# Side-chain swaps at a nanobody interface with acyl-CoA-binding protein

The target was a bacterial acyl-CoA-binding protein: MSDLQARFEEAVAQSKTLPERPDNFTLLRIYALFKQGTEGDVSGTRPGMTDFVGRAKFDAWEMLKGKSKEEAQEAYVALVDELKG

The starting binder was a nanobody, numbered sequentially along its chain: QLQLVESGGGLVQPGGSLRLSCEASGFTDRTDTMAWYRQAPGKQRELVAFISIIGKTDYADSVKGRFTISRDNAKNTVYLQMNSLRPEDTAIYYCAKIAFVFLTSYYIYWGKGTPVTVSS

Structure prediction before any mutation:
Amino acid sequence: MSDLQARFEEAVAQSKTLPERPDNFTLLRIYALFKQGTEGDVSGTRPGMTDFVGRAKFDAWEMLKGKSKEEAQEAYVALVDELKG
Amino acid sequence: QLQLVESGGGLVQPGGSLRLSCEASGFTDRTDTMAWYRQAPGKQRELVAFISIIGKTDYADSVKGRFTISRDNAKNTVYLQMNSLRPEDTAIYYCAKIAFVFLTSYYIYWGKGTPVTVSS
Repeated sequence: MSDLQARFEEAVAQSKTLPERPDNFTLLRIYALFKQGTEGDVSGTRPGMTDFVGRAKFDAWEMLKGKSKEEAQEAYVALVDELKG
Repeated sequence: QLQLVESGGGLVQPGGSLRLSCEASGFTDRTDTMAWYRQAPGKQRELVAFISIIGKTDYADSVKGRFTISRDNAKNTVYLQMNSLRPEDTAIYYCAKIAFVFLTSYYIYWGKGTPVTVSS
């Protein structure tokens, strides 16, 4: 297990126990970086216009298109570290 | 306490323009998705335009190219610029805030509506 992969897995666990609830924009960033870091570039059909949650998630992930899995994992770790305080 | 207040509606001739405003107050999260809906007499309320948390916009096919949604987060206000208005755009226009809950569900908060009439 690489050092980055171990740090990423720990950050994923920590993201579920943050001391304060992040705002919705930050929650989308957490989600999008997780998807980019685990699955790479956005894929699948963009959810319909009235699927507000699904669209928000898809569009946030799409903004990260082109970022490598490793880069996304590094950004995810950094974001969770910042939110932990 | 939580309020959405629309303004800018009125009577306008076909081909004319109107700019609707919606000021949100009392909300702690200013970055949620905002939308405009409309309801014509005898019809169901329909989604017209929305601007997402990340600022991405989308439109119903019937208004694409004529309507533009925008927002000013500092003023907690969303706008709908309506150009090339047609009689079929006549409706009550409602501002809506889609307030996400942990990105798993949402509530919709509605404004009171502002009437728009497009007639000669």

All structures and binding effects were predicted from modelled interfaces, and none was measured.

## CDR2 and the target's charged residues

The first candidate carried D58I, replacing a CDR2 aspartate that formed salt bridges with target R46 and R55. Predicted binding was about unchanged from the starting design, which was kept. I58 lay against target M49, so nonpolar contact may have offset the lost charge pairs.

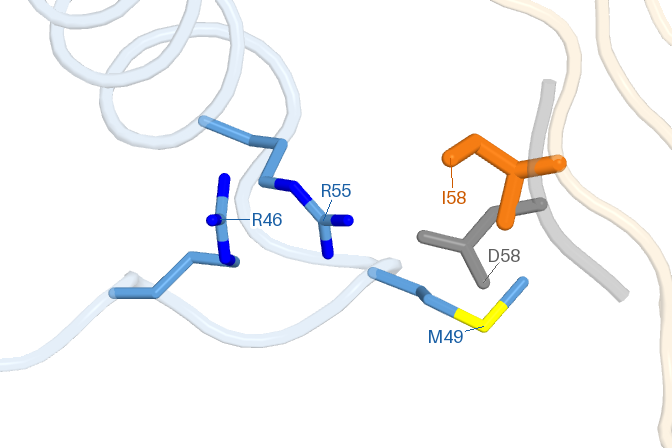
D58I near target R46, M49 and R55, with the old side chain gray, the new one orange and target residues blue. These views use one predicted model apiece and draw its polar contacts as dashes; some don't hold up in repeat predictions, and the text doesn't count them.

Next came I53R, I54H and K56Q. Binder I53 had touched target F25 and L28, I54 had touched target D59 and M63, and K56 had paired with target D59 and E62. The result was predicted to be a far poorer binder than the start. No reliable pose emerged, though putting polar groups in place of two packed isoleucines was a plausible cause.

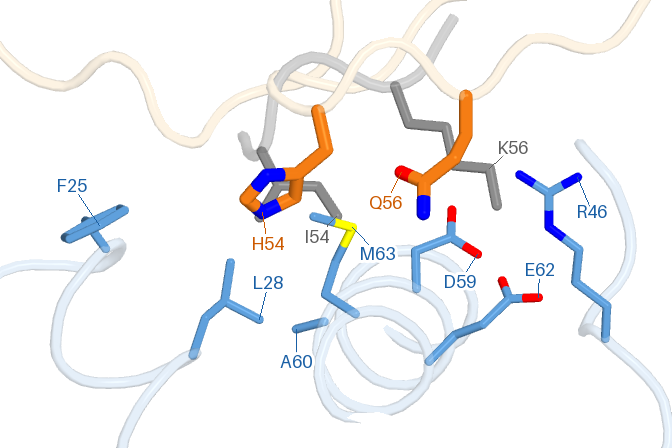
K56Q and I54H near target F25, D59, E62 and M63.

Another candidate combined K56T with F102L in CDR3. Besides its salt bridges, the lysine sat near the like charge of target R46, while the phenylalanine rested on target R21. This interface was predicted to bind better, making it the best design so far. T56 hydrogen-bonded to target D59 and L102 still met target R21. Binder F50, I54 and D58 gained packing on target F52, A60 and M49 respectively, although D58 lost its bridge to target R46. The extra packing may have helped, but neither swap could be credited alone.

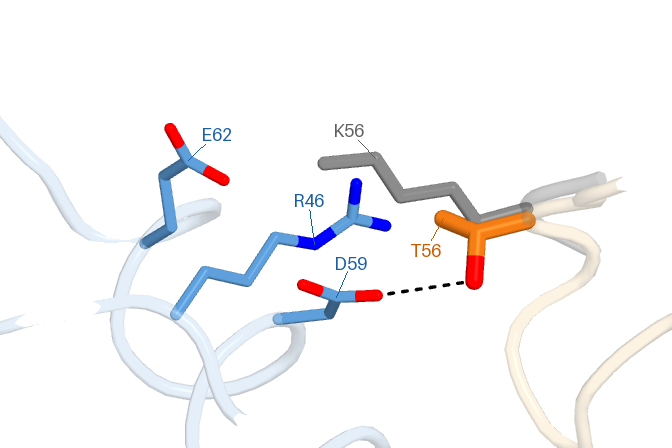
K56T near target R46, D59 and E62.

## CDR3 and the target's helices

With K56T and F102L carried forward, L103E replaced a leucine that nestled against target L27 and L28 and hydrogen-bonded through its backbone to target K57. The binder was now expected to bind far less readily. It could not be placed with confidence, probably because a carboxylate would have to shed water to sit against two leucines.

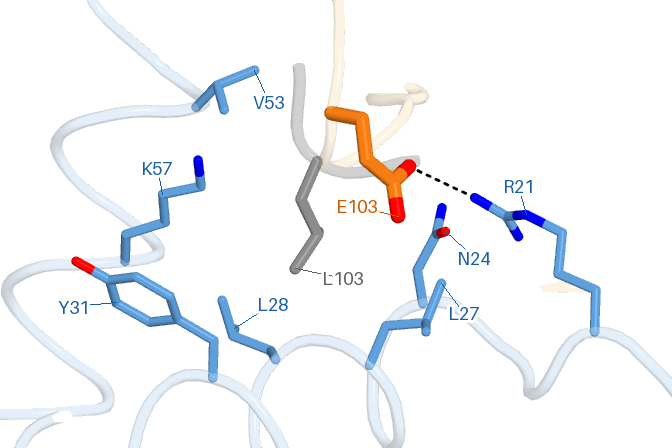
L103E near target L27, L28, Y31 and K57.

I98R changed a CDR3 isoleucine that leaned on target F52. Predicted binding weakened sharply relative to the best design so far, and the pose was uncertain. A long, charged arginine presumably suited this spot beside an aromatic ring less than a compact hydrocarbon did.

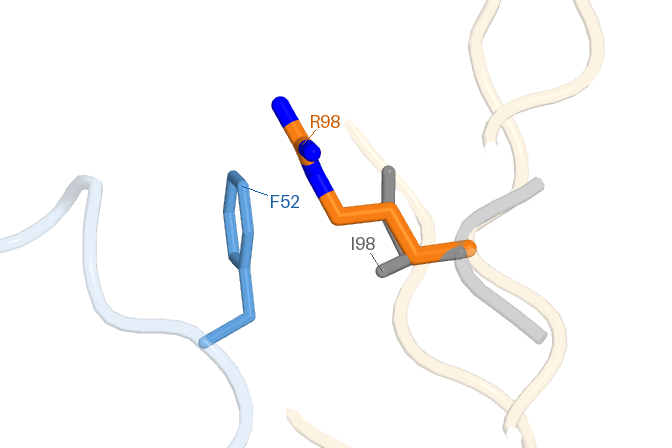
I98R beside target F52.

F100L and L103G were tried together. Binder F100 covered target F52, V53 and A56, with a backbone hydrogen bond to target N24, and L103 lay on target L27 and L28. The pair made a much poorer predicted binder, with no dependable pose. Both swaps removed nonpolar bulk and may have left gaps, but their effects could not be separated.

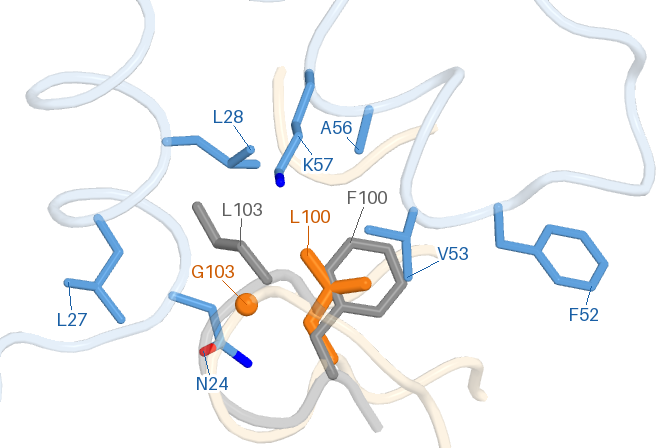
F100L and L103G near target L27, L28, F52, V53 and A56.

The next candidate joined Y59H in CDR2 to L102P and T104P in CDR3. The tyrosine only grazed target M49, the leucine rested on target R21, and the threonine brushed target V53. This variant was computed to bind far worse, and its contacts could not be established. Proline restricts the backbone, so two of them may have distorted the loop around binder L103.

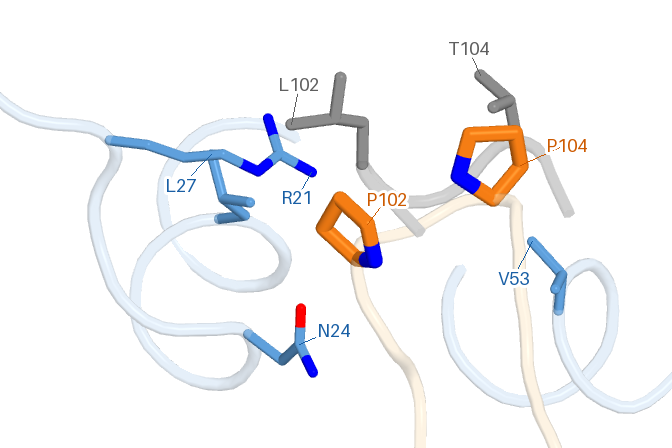
L102P and T104P near target R21, N24, L27 and V53.

S105R altered a CDR3 serine that scarcely reached target V53. The binder was predicted to bind about as before, and the swap was not kept. Arginine made the same marginal contact, suggesting that this position had room for a large side chain but offered it little.

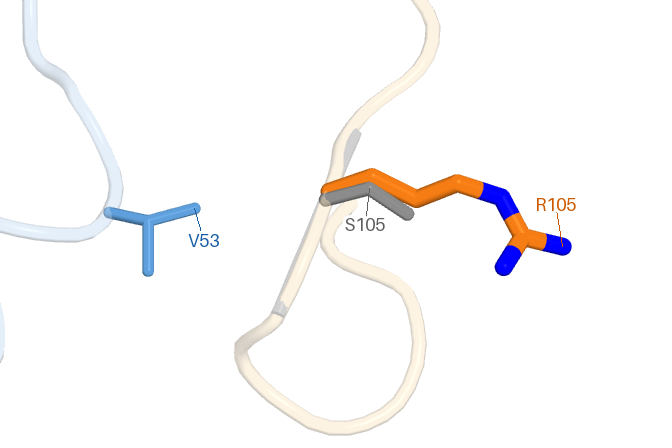
S105R beside target V53.

## Contacts across the CDR loops

D29E, T56K and L103E spanned all three loops. Binder D29 in CDR1 hydrogen-bonded to target N24, T56 did likewise to target D59, and L103 met target L27 and L28. Predicted binding fell far below that of the best design so far. No trustworthy pose was available, but L103E had caused a large loss alone and could have accounted for this one.

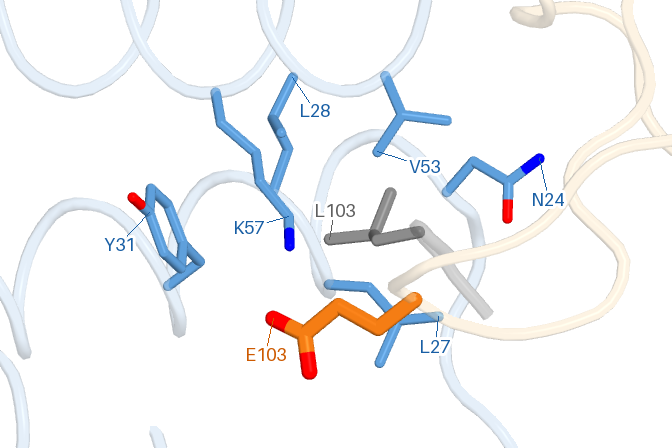
L103E near target N24, L27, L28 and K57.

D58Q came with L103V. The aspartate bridged to target R55 and touched target M49, while the leucine sat against target L27 and L28. Modelling indicated a far poorer binder and left its placement unresolved. Since position 58 had earlier tolerated losing its charge, suspicion fell on the shorter, beta-branched valine, although it was not tested alone.

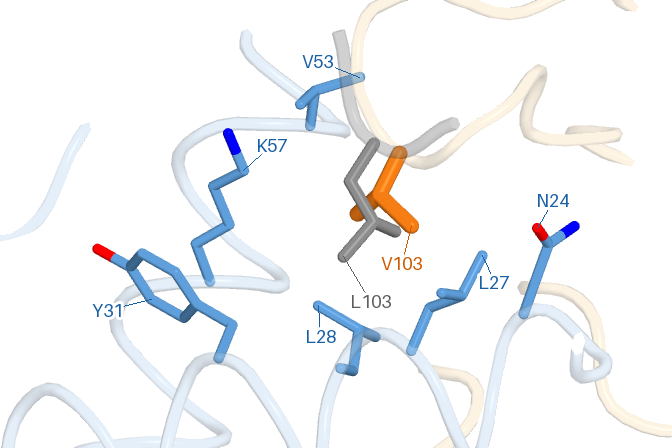
L103V near target L27, L28, Y31 and V53.

F100T removed the binder's ring from target F52, V53 and A56. For this variant, the interface was predicted to bind worse. T100 kept the backbone hydrogen bond to target N24 but lost the ring's packing. New contacts elsewhere, including binder Y106 on target V53, apparently did not compensate, which pointed to a need for nonpolar bulk at position 100.

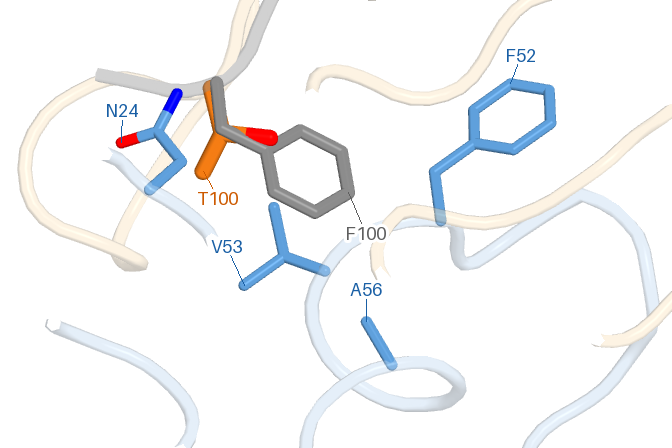
F100T near target N24, F52, V53 and A56.

I54L, L102F and L103G followed. Binder I54 touched target F25, D59, A60 and M63, L102 touched target R21, and L103 touched target L27 and L28. The binder was expected to engage the target much less readily, and no convincing pose was found. Losing the side chain at 103 was the likeliest cause, as every candidate altering that leucine had fared badly.

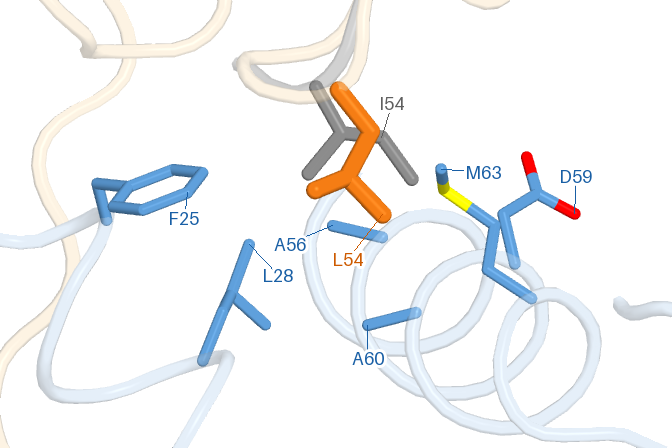
I54L near target F25, L28, D59, A60 and M63.

## CDR2 and the surface around target A60 and M63

I54H was paired with D58M. The isoleucine lay among target F25, D59, A60 and M63, and the aspartate contacted target M49 and R55. Predicted binding weakened greatly, leaving no reliable contacts to inspect. Given the earlier tolerance of D58I, the polar histidine ring seemed the more probable misfit on this largely nonpolar patch.

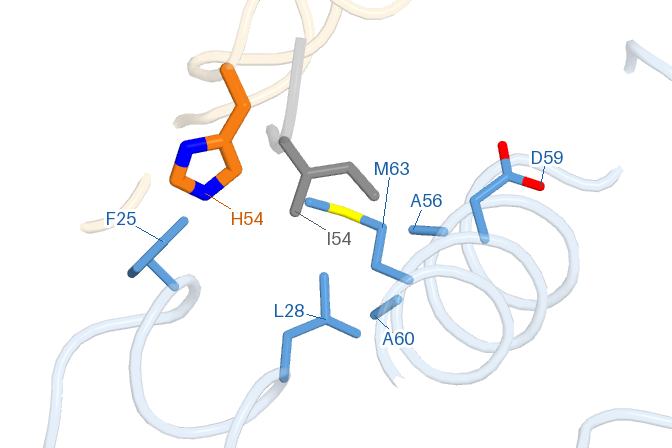
I54H, laid onto the earlier design's pose, near target F25, D59, A60 and M63.

Another candidate carried I54L, T56K and T57I. Binder I54 occupied that same patch, T56 hydrogen-bonded to target D59, and T57 had no consistent target contact. It was predicted to be a better binder and became the best design so far, with all three swaps kept. L54 retained the isoleucine's contacts and also reached target L28, while binder D58 regained its bridge to target R46. K56 only skimmed target D59, and I57 still lacked a steady partner. Leucine's different branching may have fitted the patch more fully, but no variant isolated it.

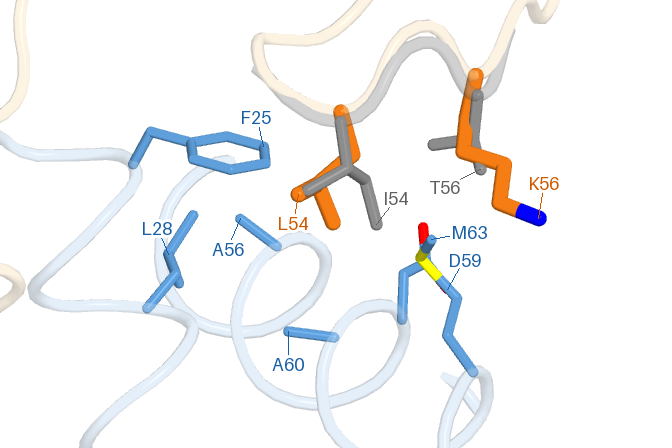
I54L and T56K near target F25, L28, D59, A60 and M63.

## CDR3 and target L27 and L28

On this background, F100S and L103E replaced the ring on target F52, V53 and A56 and the leucine on target L27, L28 and K57. The interface was computed to bind far worse and could not be modelled with confidence. That agreed with the earlier polar swaps at each position, and probably reflected the loss of nonpolar packing.

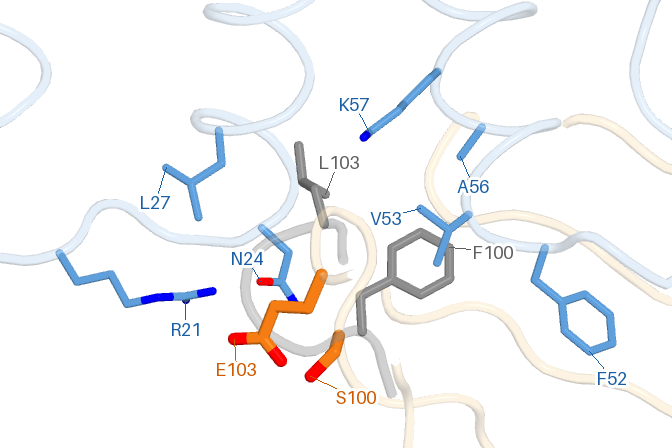
L103E and F100S near target L27, F52, V53, A56 and K57.

L103D changed only the leucine against target L27, L28 and K57. The binder was predicted to bind far less readily, with no clear pose. As with glutamate, the nearby positive charge of target K57 apparently could not repay the cost of burying an acid.

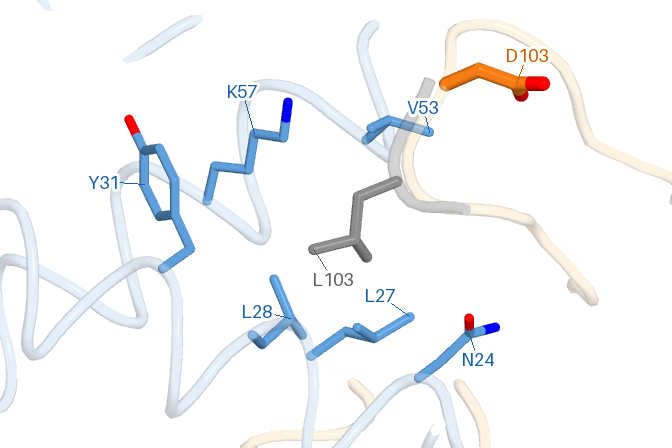
L103D near target L27, L28, Y31 and K57.

## CDR2 and the loop at target M49

F50L replaced a CDR2 phenylalanine resting on target M49. Predicted binding improved relative to the best design so far, and the swap was kept. L50 touched the same methionine, so the contacts did not explain the gain.

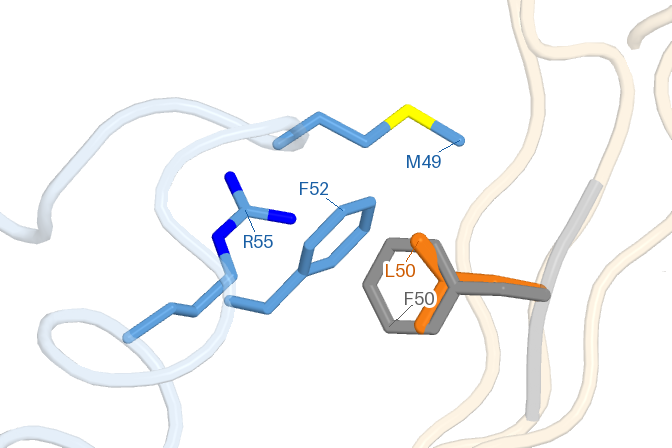
F50L near target M49, F52 and R55.

## The whole interface

The best design overall differed from the start by F50L, I54L, T57I and F102L, with position 56 back at lysine. It was predicted to bind far better than the start, with moderate confidence in its modelled interface.

Its sequence was: QLQLVESGGGLVQPGGSLRLSCEASGFTDRTDTMAWYRQAPGKQRELVALISILGKIDYADSVKGRFTISRDNAKNTVYLQMNSLRPEDTAIYYCAKIAFVLLTSYYIYWGKGTPVTVSS

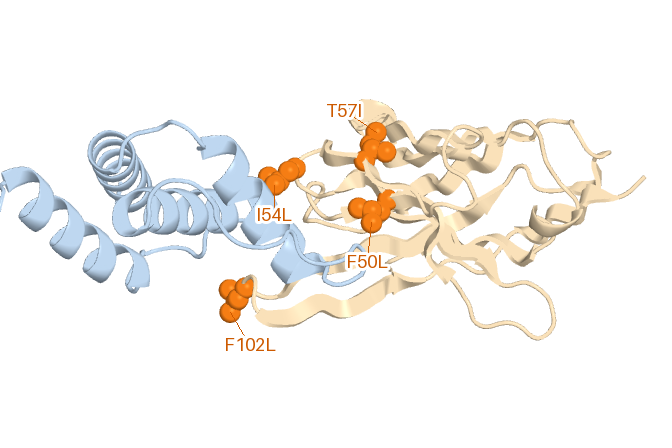
The final complex, with the target pale blue, the binder pale orange and side chains that differ from the start as orange spheres.

The predictions favored a nonpolar core in CDR3: binder L103 against target L27 and L28, a ring at binder 100 over target F52, V53 and A56, and binder I98 beside target F52. In CDR2 they favored leucine at 50 against target M49. Leucines at binder 54, reaching from target F25 and L28 to A60 and M63, and at binder 102, on target R21, were supported only in combination with other swaps.

Around that core, binder D29 and D32 hydrogen-bonded to target N24, K56 paired with target E62, and D58 paired with target R46 and R55, although neither of the charges at 56 and 58 appeared essential. The predictions argued against arginine at binder 98, small polar residues at 100 and acids at 103. Less directly, they also disfavored histidine at 54, prolines flanking 103, and any shortening of the leucine at 103.